Biochemist: Which surface does the nanobody cover on this DUF1858 domain-containing protein from the Terrabacteria group?

The target sequence: MAISSKSKLREVLEDERAVAIIDEYIPGFVSNPELGPVAGMKMRVLLKFPQVGLPKEQIDEIIARLDALDAE

The starting nanobody: EVQLVESGGGLVQPGGSLRLSCAASGFTFSSEFMSWVRQAPGKGLEWVATINQNGSEKDYVDSVKGRFTISRDNAKKSLYLQMNSLRAEDTAVYYCAKIEMDYIIRLYRGQGTLVTVSS

Folding the sequences together gives this model.
């Protein structure tokens, strides 16, 4: 299954490569038991919420790395 | 203290339109991303759309893209969802939502407004 920053969080959480990328920047996020309400949201939308608390350049890095996973 | 009150739902025929409204209070509305989520009968919550603080960025679940428009009026502390070309699968209780993404993800929502799309 192709994964990108436009994938739903639910789909991102099932891909070990994507989980590893997110875990590098936001430790503990993917193991949060309260993800149910946001599981259907696109990963790129979630990353842009101000409460994520990362510098824009790191947000851009996460998006770029996710988008590169299935671009070979 | 966070209060969200949805309105504008109703019964509409397929192909029809409805405009949902949400009145917000108890927080600084203009500083928050706002979302619409929906729950179809017997189903879980589905994210529908999100809008950033000033409305310059909007995103939608693919099934409603091109048919639904999220908007906000920060002076009136109000969130809107214009729903066009409605289909039976859009039948759901629609909730105005504020998603808090600190250490614990919380979804604040109102009581919802029912949209029924049926001939």
């Amino acid at each position: 299954m192709a994964i990108s920053s436009k994938s739903k969080l639910r789909e991102v959480l099932e891909d070990e490569r994507a989980v590893a990328i997110i875990d590098e920047y936001i430790p503990g996020f993917v193991s949060n038991p309260e993800l149910g309400p946001v599981a259907g949201m696109k990963m790129r939308v979630l990353l842009k919420f101000p409460q994520v608390g990362l510098p824009k350049e790191q947000i851009d890095e996460i998006i770029a790395r996710l988008d590169a996973l299935d671009a070979e | 203290e966070v209060q969200l009150v949805e309105s504008g739902g109703g019964l509409v025929q397929p192909g029809g339109s409805l405009r949902l409204s949400c009145a917000a209070s108890g927080f600084t509305f203009s500083s928050e991303f706002m979302s619409w989520v929906r729950q179809a009968p017997g189903k879980g919550l589905e994210w529908v759309a999100t809008i950033n603080q000033n409305g310059s960025e909007k995103d939608y679940v693919d099934s409603v893209k091109g048919r639904f428009t999220i908007s906000r009026d920060n002076a009136k502390k109000s969130l809107y969802l214009q729903m066009n070309s409605l289909r039976a699968e859009d039948t759901a209780v629609y909730y105005c939502a504020k998603i808090e993404m600190d250490y614990i993800i919380r979804l604040y929502r109102g009581q919802g407004t029912l949209v029924t799309v049926s001939s």

Structural biologist: It covers a hydrophobic patch formed by the target's Val38, Met41, Val45, Leu46 and Phe49, bordered by Lys42 and Lys48. Numbering is sequential along each chain, with no antibody scheme. All structures and binding effects here are computed, and none has been checked by experiment.

Biochemist: What happens with F33I in the nanobody's CDR1 and D59L in CDR2?

Structural biologist: The predicted effect is strongly negative. Phe33 originally rests against the target's Lys48, Phe49 and Pro50, while Asp59 forms a salt bridge with its Lys42. An aromatic ring and a charge disappear together, and the candidate has no reliable pose to interpret.

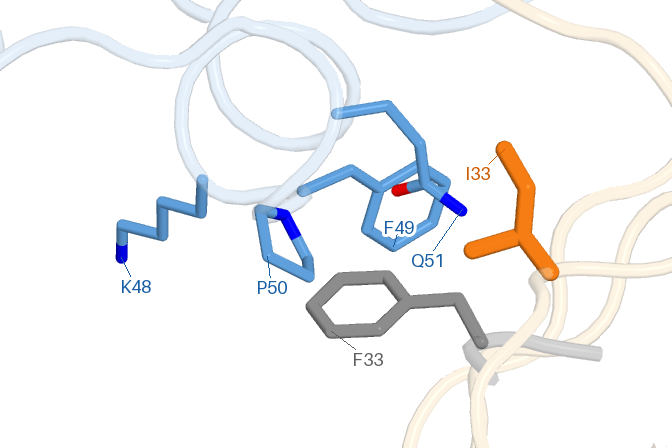
F33I is shown near target Lys48, Phe49 and Pro50, with the old side chain gray, the new one orange and target residues blue. Dashes in these pictures mark polar contacts in a single prediction; the description keeps to bonds found in a majority of the models.

Biochemist: And I99V, in CDR3?

Structural biologist: The predicted effect is neutral. Valine, one carbon smaller, keeps isoleucine's contacts with target Val38 and Phe49 but loses Met41, while the binder's Met101 picks up target Gln51. The starting design remains the current lead.

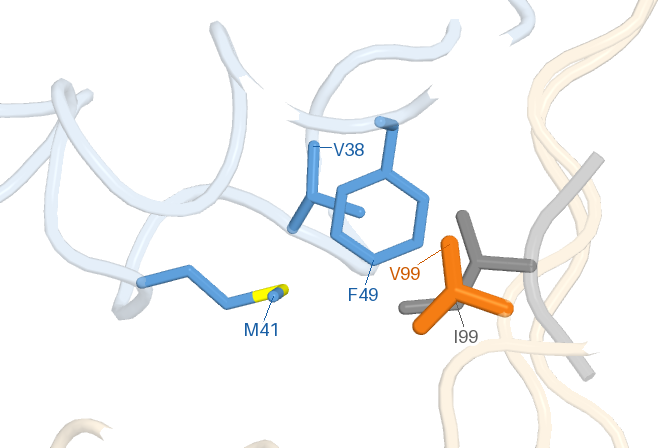
I99V is shown with target Val38, Met41 and Phe49.

Biochemist: What about Q53Y in CDR2 with I99D?

Structural biologist: By the model, that candidate is far less likely to bind, and it cannot be placed with confidence. Gln53 only grazes target Pro50, whereas Ile99 sits on the hydrophobic patch. Burying a carboxylate there is probably costly, though Q53Y could contribute.

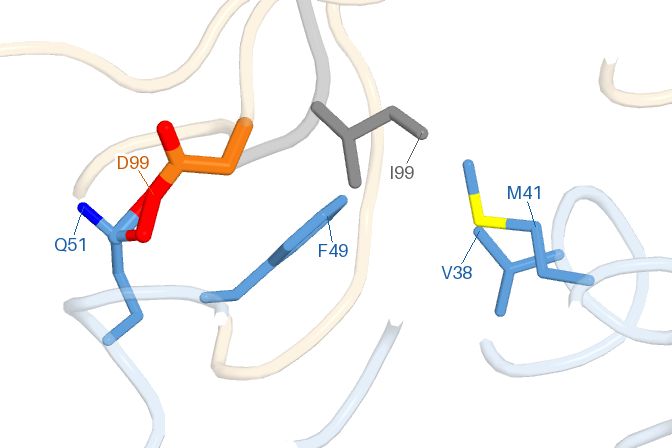
I99D appears beside target Val38, Met41 and Phe49.

Biochemist: How do E57Q in CDR2 and I104M in CDR3 fare?

Structural biologist: Predicted binding is essentially unchanged, so neither is kept. Glu57's salt bridge to target Lys48 gives way to glutamine packing, suggesting that the charge is dispensable. Methionine at 104, like isoleucine, hardly reaches target Glu34.

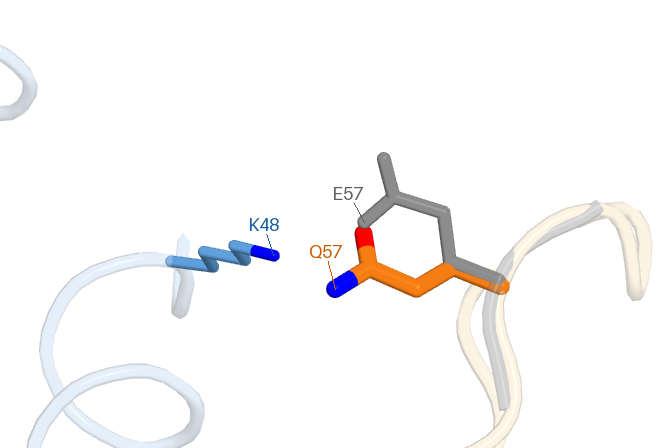
E57Q is drawn with target Lys48.

Biochemist: What do E100D and M101L do in CDR3?

Structural biologist: Their predicted effect is positive, and this candidate becomes the current lead. Leu101 keeps methionine's contacts with target Leu46 and Phe49 and adds Val38 and Gln51. Asp100 brushes that same Gln51, where glutamate has no stable partner. Branched leucine may fill the patch better, but the two contributions cannot be separated here.

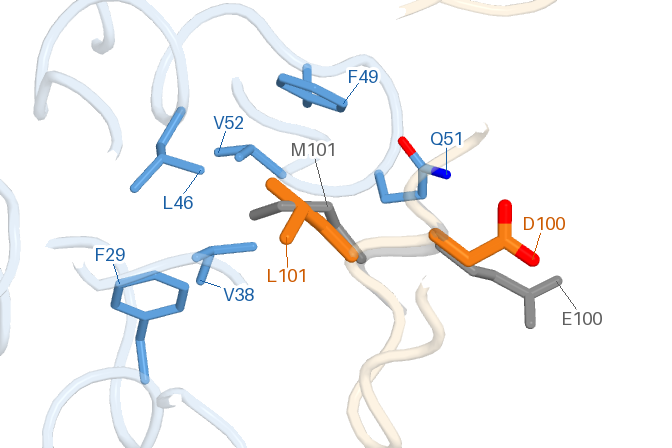
M101L and E100D are shown with target Val38, Leu46, Phe49 and Gln51.

Biochemist: And E57M with I105V, in CDR3?

Structural biologist: The model makes this candidate more likely to bind, so both mutations join the current lead. Met57 replaces the salt bridge with packing against target Lys48, plausibly along the lysine's hydrocarbon stem. Ile105 lies against target Glu34, Leu35 and Val38, while valine meets Glu34 and Pro37. Either change could account for the gain.

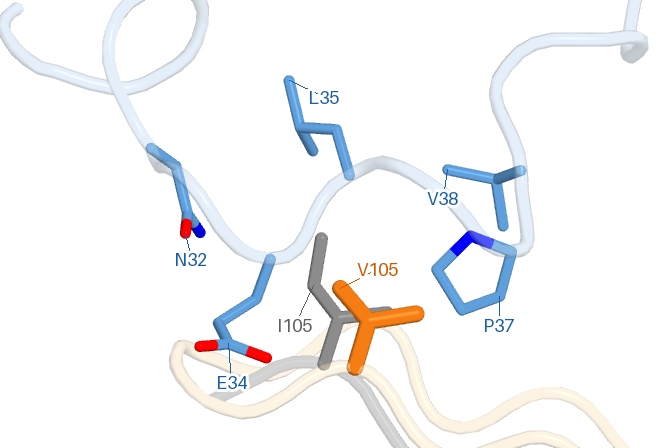
I105V appears with target Glu34, Leu35, Pro37 and Val38.

Biochemist: What about Y103A and V105W, both in CDR3?

Structural biologist: The predicted effect is negative. Tyr103's backbone hydrogen bond to target Asn32 dwindles to a faint contact with alanine. Trp105 leaves valine's partners for target Leu9, Phe29, Leu35 and Val38, but that wider hydrophobic reach does not make the pair an improvement.

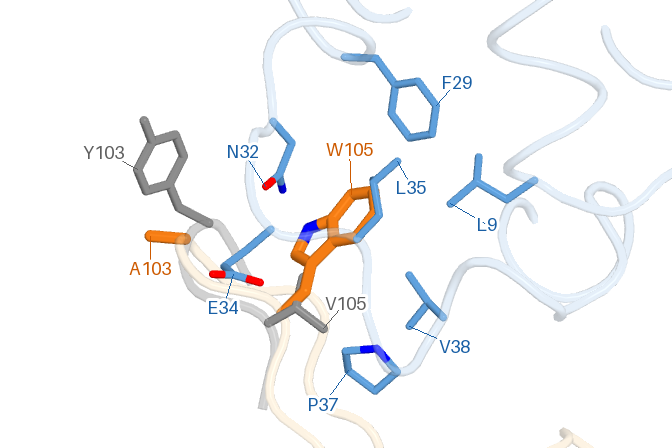
V105W and Y103A are drawn among target Leu9, Phe29, Asn32, Leu35 and Val38.

Biochemist: And Y103N alone?

Structural biologist: It is about as likely to bind as the current lead, by the model. Asparagine preserves the backbone hydrogen bond to target Asn32, so the aromatic ring seems unnecessary. The lead keeps its tyrosine.

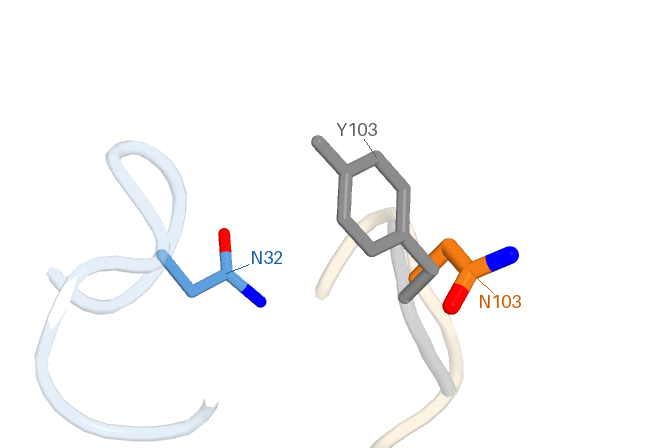
Y103N is shown beside target Asn32.

Biochemist: How does Y103R with V105N compare?

Structural biologist: Binding becomes less likely in the model. Arg103 loses the bond to target Asn32 and finds no lasting replacement. Asn105 hydrogen-bonds to the backbone of target Glu34 but gives up valine's packing against Glu34 and Pro37. The new bond apparently cannot repay those losses.

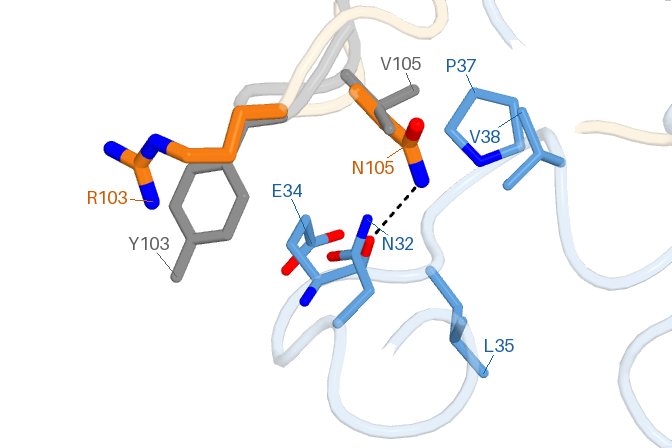
V105N and Y103R appear with target Asn32, Glu34 and Pro37.

Biochemist: What comes of F33Y with D59L?

Structural biologist: A large negative effect is predicted, with no trustworthy pose. In the current lead, Asp59 pairs with both Lys42 and Arg44 of the target, which leucine cannot do. Tyrosine only adds a hydroxyl to Phe33, so I suspect the lost charge, although this pair cannot establish that.

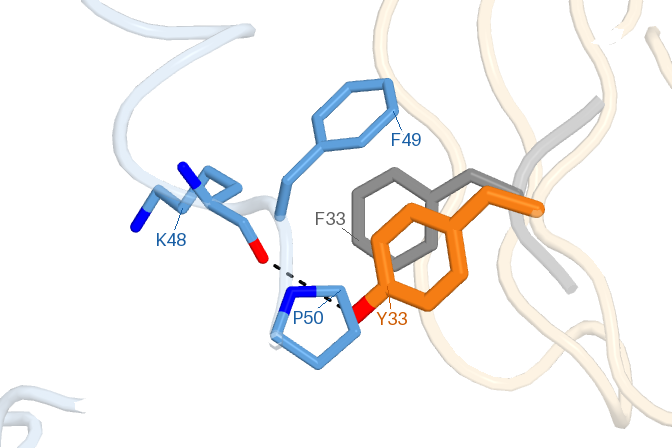
F33Y is drawn with target Lys48, Phe49 and Pro50.

Biochemist: And F33Y with Y103H?

Structural biologist: Here the predicted effect is negative. Tyr33 retains phenylalanine's packing and adds a hydrogen bond to the backbone of target Lys48, while His103 loses the bond to target Asn32. That loss may be responsible. Since Tyr33 permits a pose here, D59L looks the likelier cause of the previous result.

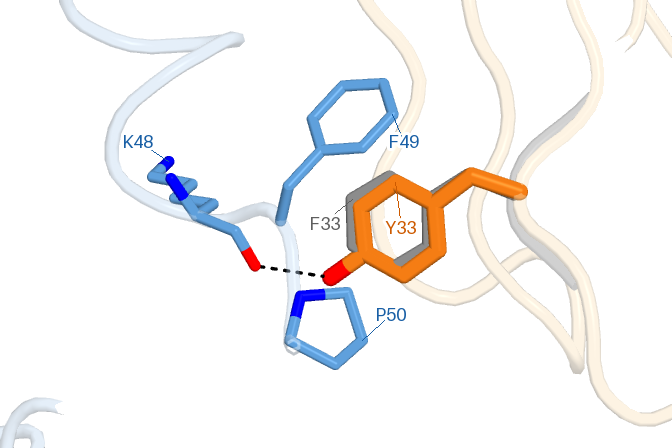
Target Lys48, Phe49 and Pro50 are shown around F33Y.

Biochemist: What does L101F do by itself?

Structural biologist: It leaves the nanobody less likely to bind, by the model. Phenylalanine touches target Val38, Leu46, Phe49 and Gln51 just as leucine does, so the contacts offer no explanation. Perhaps the larger, flat ring fits less comfortably.

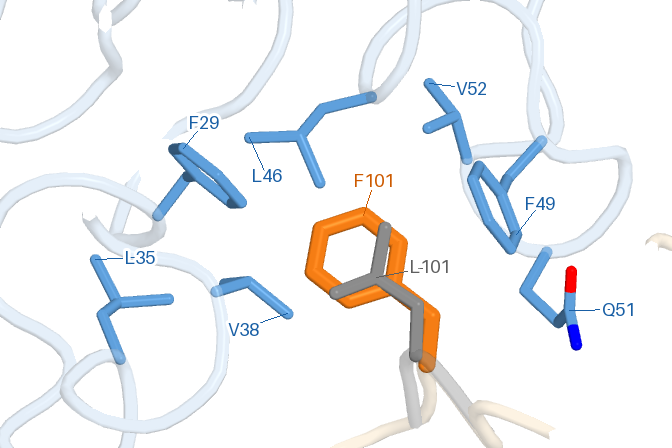
L101F appears among target Val38, Leu46, Phe49 and Gln51.

Biochemist: What about I99V on the current lead?

Structural biologist: Again the predicted effect is neutral. Valine holds on to target Phe49 and lets go of Met41, suggesting that this particular contact matters little. Isoleucine stays.

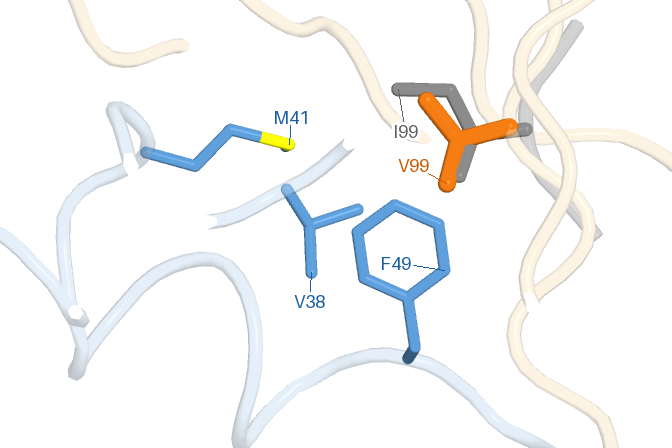
I99V is drawn near target Val38, Met41 and Phe49.

Biochemist: And M57W with L101M?

Structural biologist: That pair has a negative predicted effect. Trp57 adds target Val45 to the Lys48 contact, while returning to methionine at 101 loses target Val38. This fits a preference for leucine, though tryptophan's bulk could also be a burden.

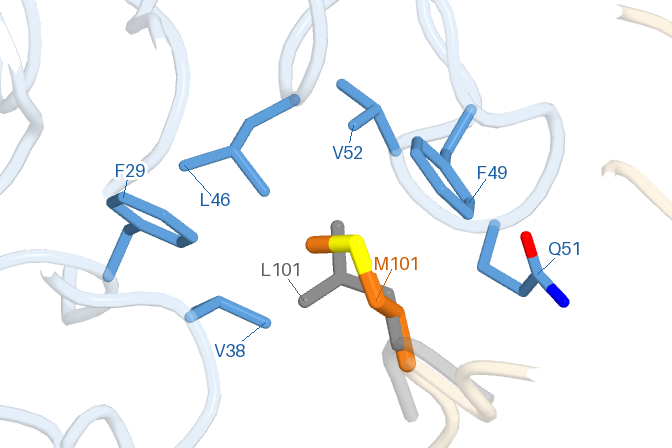
L101M is shown with target Val38, Leu46, Phe49 and Gln51.

Biochemist: How do D59S and L101Y fare?

Structural biologist: The model rates this candidate much less likely to bind. Ser59 loses both salt bridges and only skims target Lys42 and Val45. Tyr101 exchanges target Val38 and Gln51 for Phe29 and Val52, and hydrogen-bonds to the backbone of Leu46. Both the missing charge and the shifted packing may hurt.

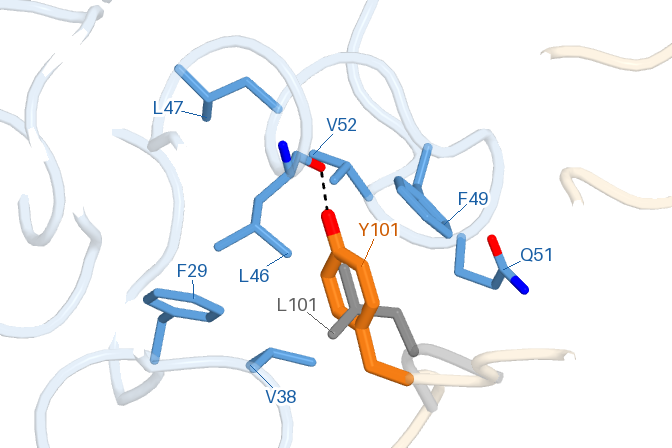
L101Y appears with target Phe29, Val38, Leu46, Phe49 and Val52.

Biochemist: What about I104H?

Structural biologist: The predicted effect is positive, and the mutation enters the current lead. Ile104 has no consistent partner, whereas histidine both packs against target Glu34 and hydrogen-bonds to it. The binder's Val105 also gains a backbone hydrogen bond to that glutamate. A polar donor probably suits this acidic edge better than isoleucine or methionine.

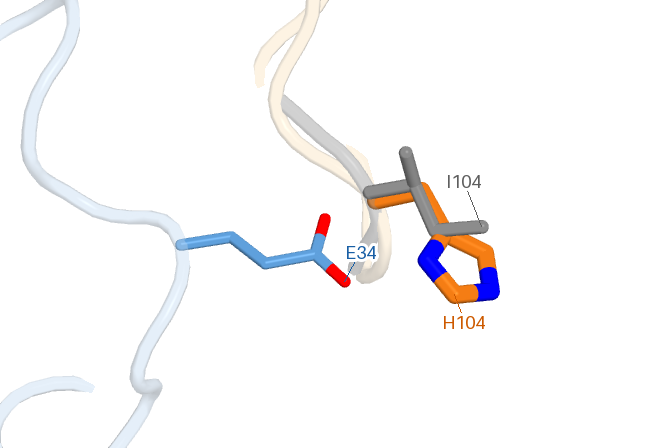
I104H is shown beside target Glu34.

Biochemist: And Y103G with L107D, also in CDR3?

Structural biologist: Binding is far less likely, by the model. Gly103 loses the bond to target Asn32, and Asp107 scarcely meets target Pro37, where leucine packs. Further away, Ile99 loses target Met41, and Leu101 loses target Val38 and Leu46. Flexible glycine and a new charge may together unsettle the loop.

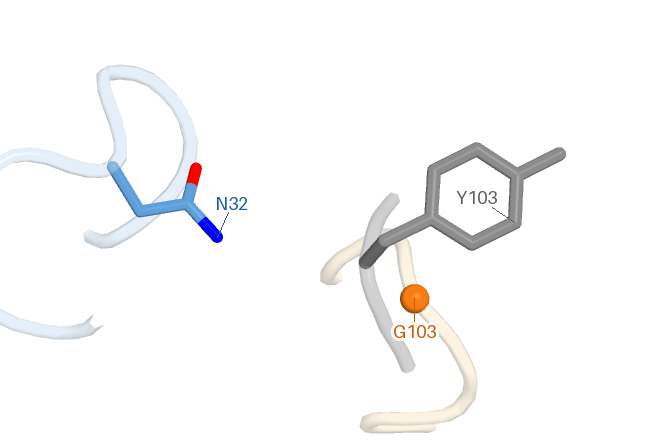
Y103G is drawn with target Asn32.

Biochemist: What happens with F33I and M57Q?

Structural biologist: Their predicted effect is negative. Ile33 keeps only target Phe49 among the ring's partners, and Gln57 largely loses methionine's packing against target Lys48. The binder's Thr50 also parts from Phe49, and its Asp59 loses the bridge to target Lys42, so this side of the interface seems to loosen.

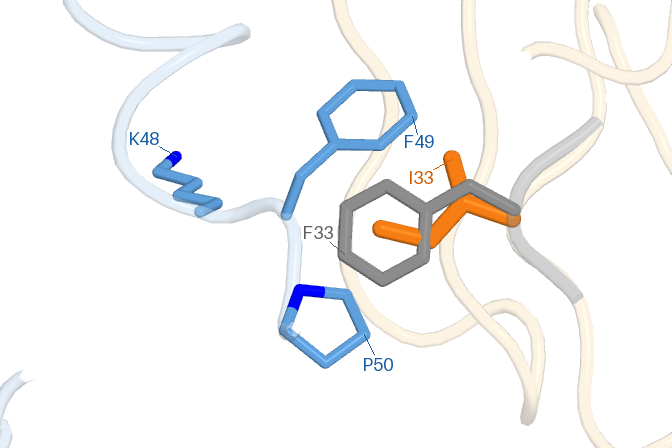
F33I appears with target Lys48, Phe49 and Pro50.

Biochemist: Which candidate is best overall?

Structural biologist: The one carrying E57M, E100D, M101L, I104H and I105V. By the model, it is far more likely to bind than the starting nanobody, and its interface is predicted with confidence.

Its sequence: EVQLVESGGGLVQPGGSLRLSCAASGFTFSSEFMSWVRQAPGKGLEWVATINQNGSMKDYVDSVKGRFTISRDNAKKSLYLQMNSLRAEDTAVYYCAKIDLDYHVRLYRGQGTLVTVSS

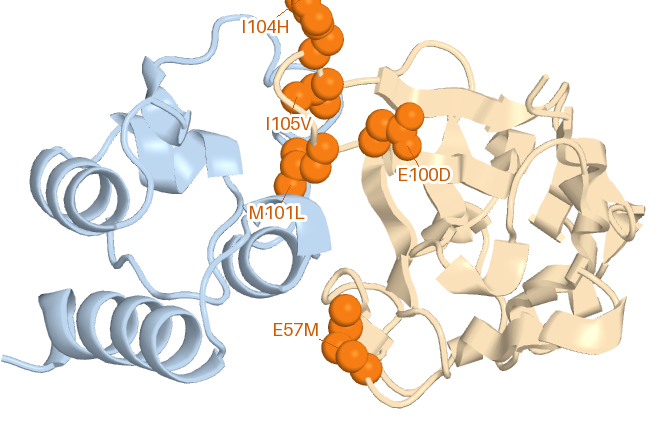
The whole final complex shows the target in pale blue and the binder in pale orange, with side chains that differ from the start as orange spheres.

Biochemist: So what does this target want from a binder?

Structural biologist: The predictions favor a hydrophobic center with matched polar edges. Centrally, that means Phe33 against target Lys48, Phe49 and Pro50, isoleucine or valine at 99, and leucine at 101. The binder's Trp47 and Thr50 add packing but are never varied.

At the edges, they favor Asp59 facing target Lys42 and Arg44, His104 facing target Glu34, and tyrosine or asparagine at 103 to preserve the backbone bond to target Asn32. Met57, Val105 and Leu107 supply nonpolar packing, though none is assessed alone.

They argue against an aromatic ring at 101 and, from paired mutations only, against removing the charge at 59, losing the ring at 33, or putting aspartate at 99 or 107. Extra contacts from a bulkier side chain do not by themselves promise better predicted binding.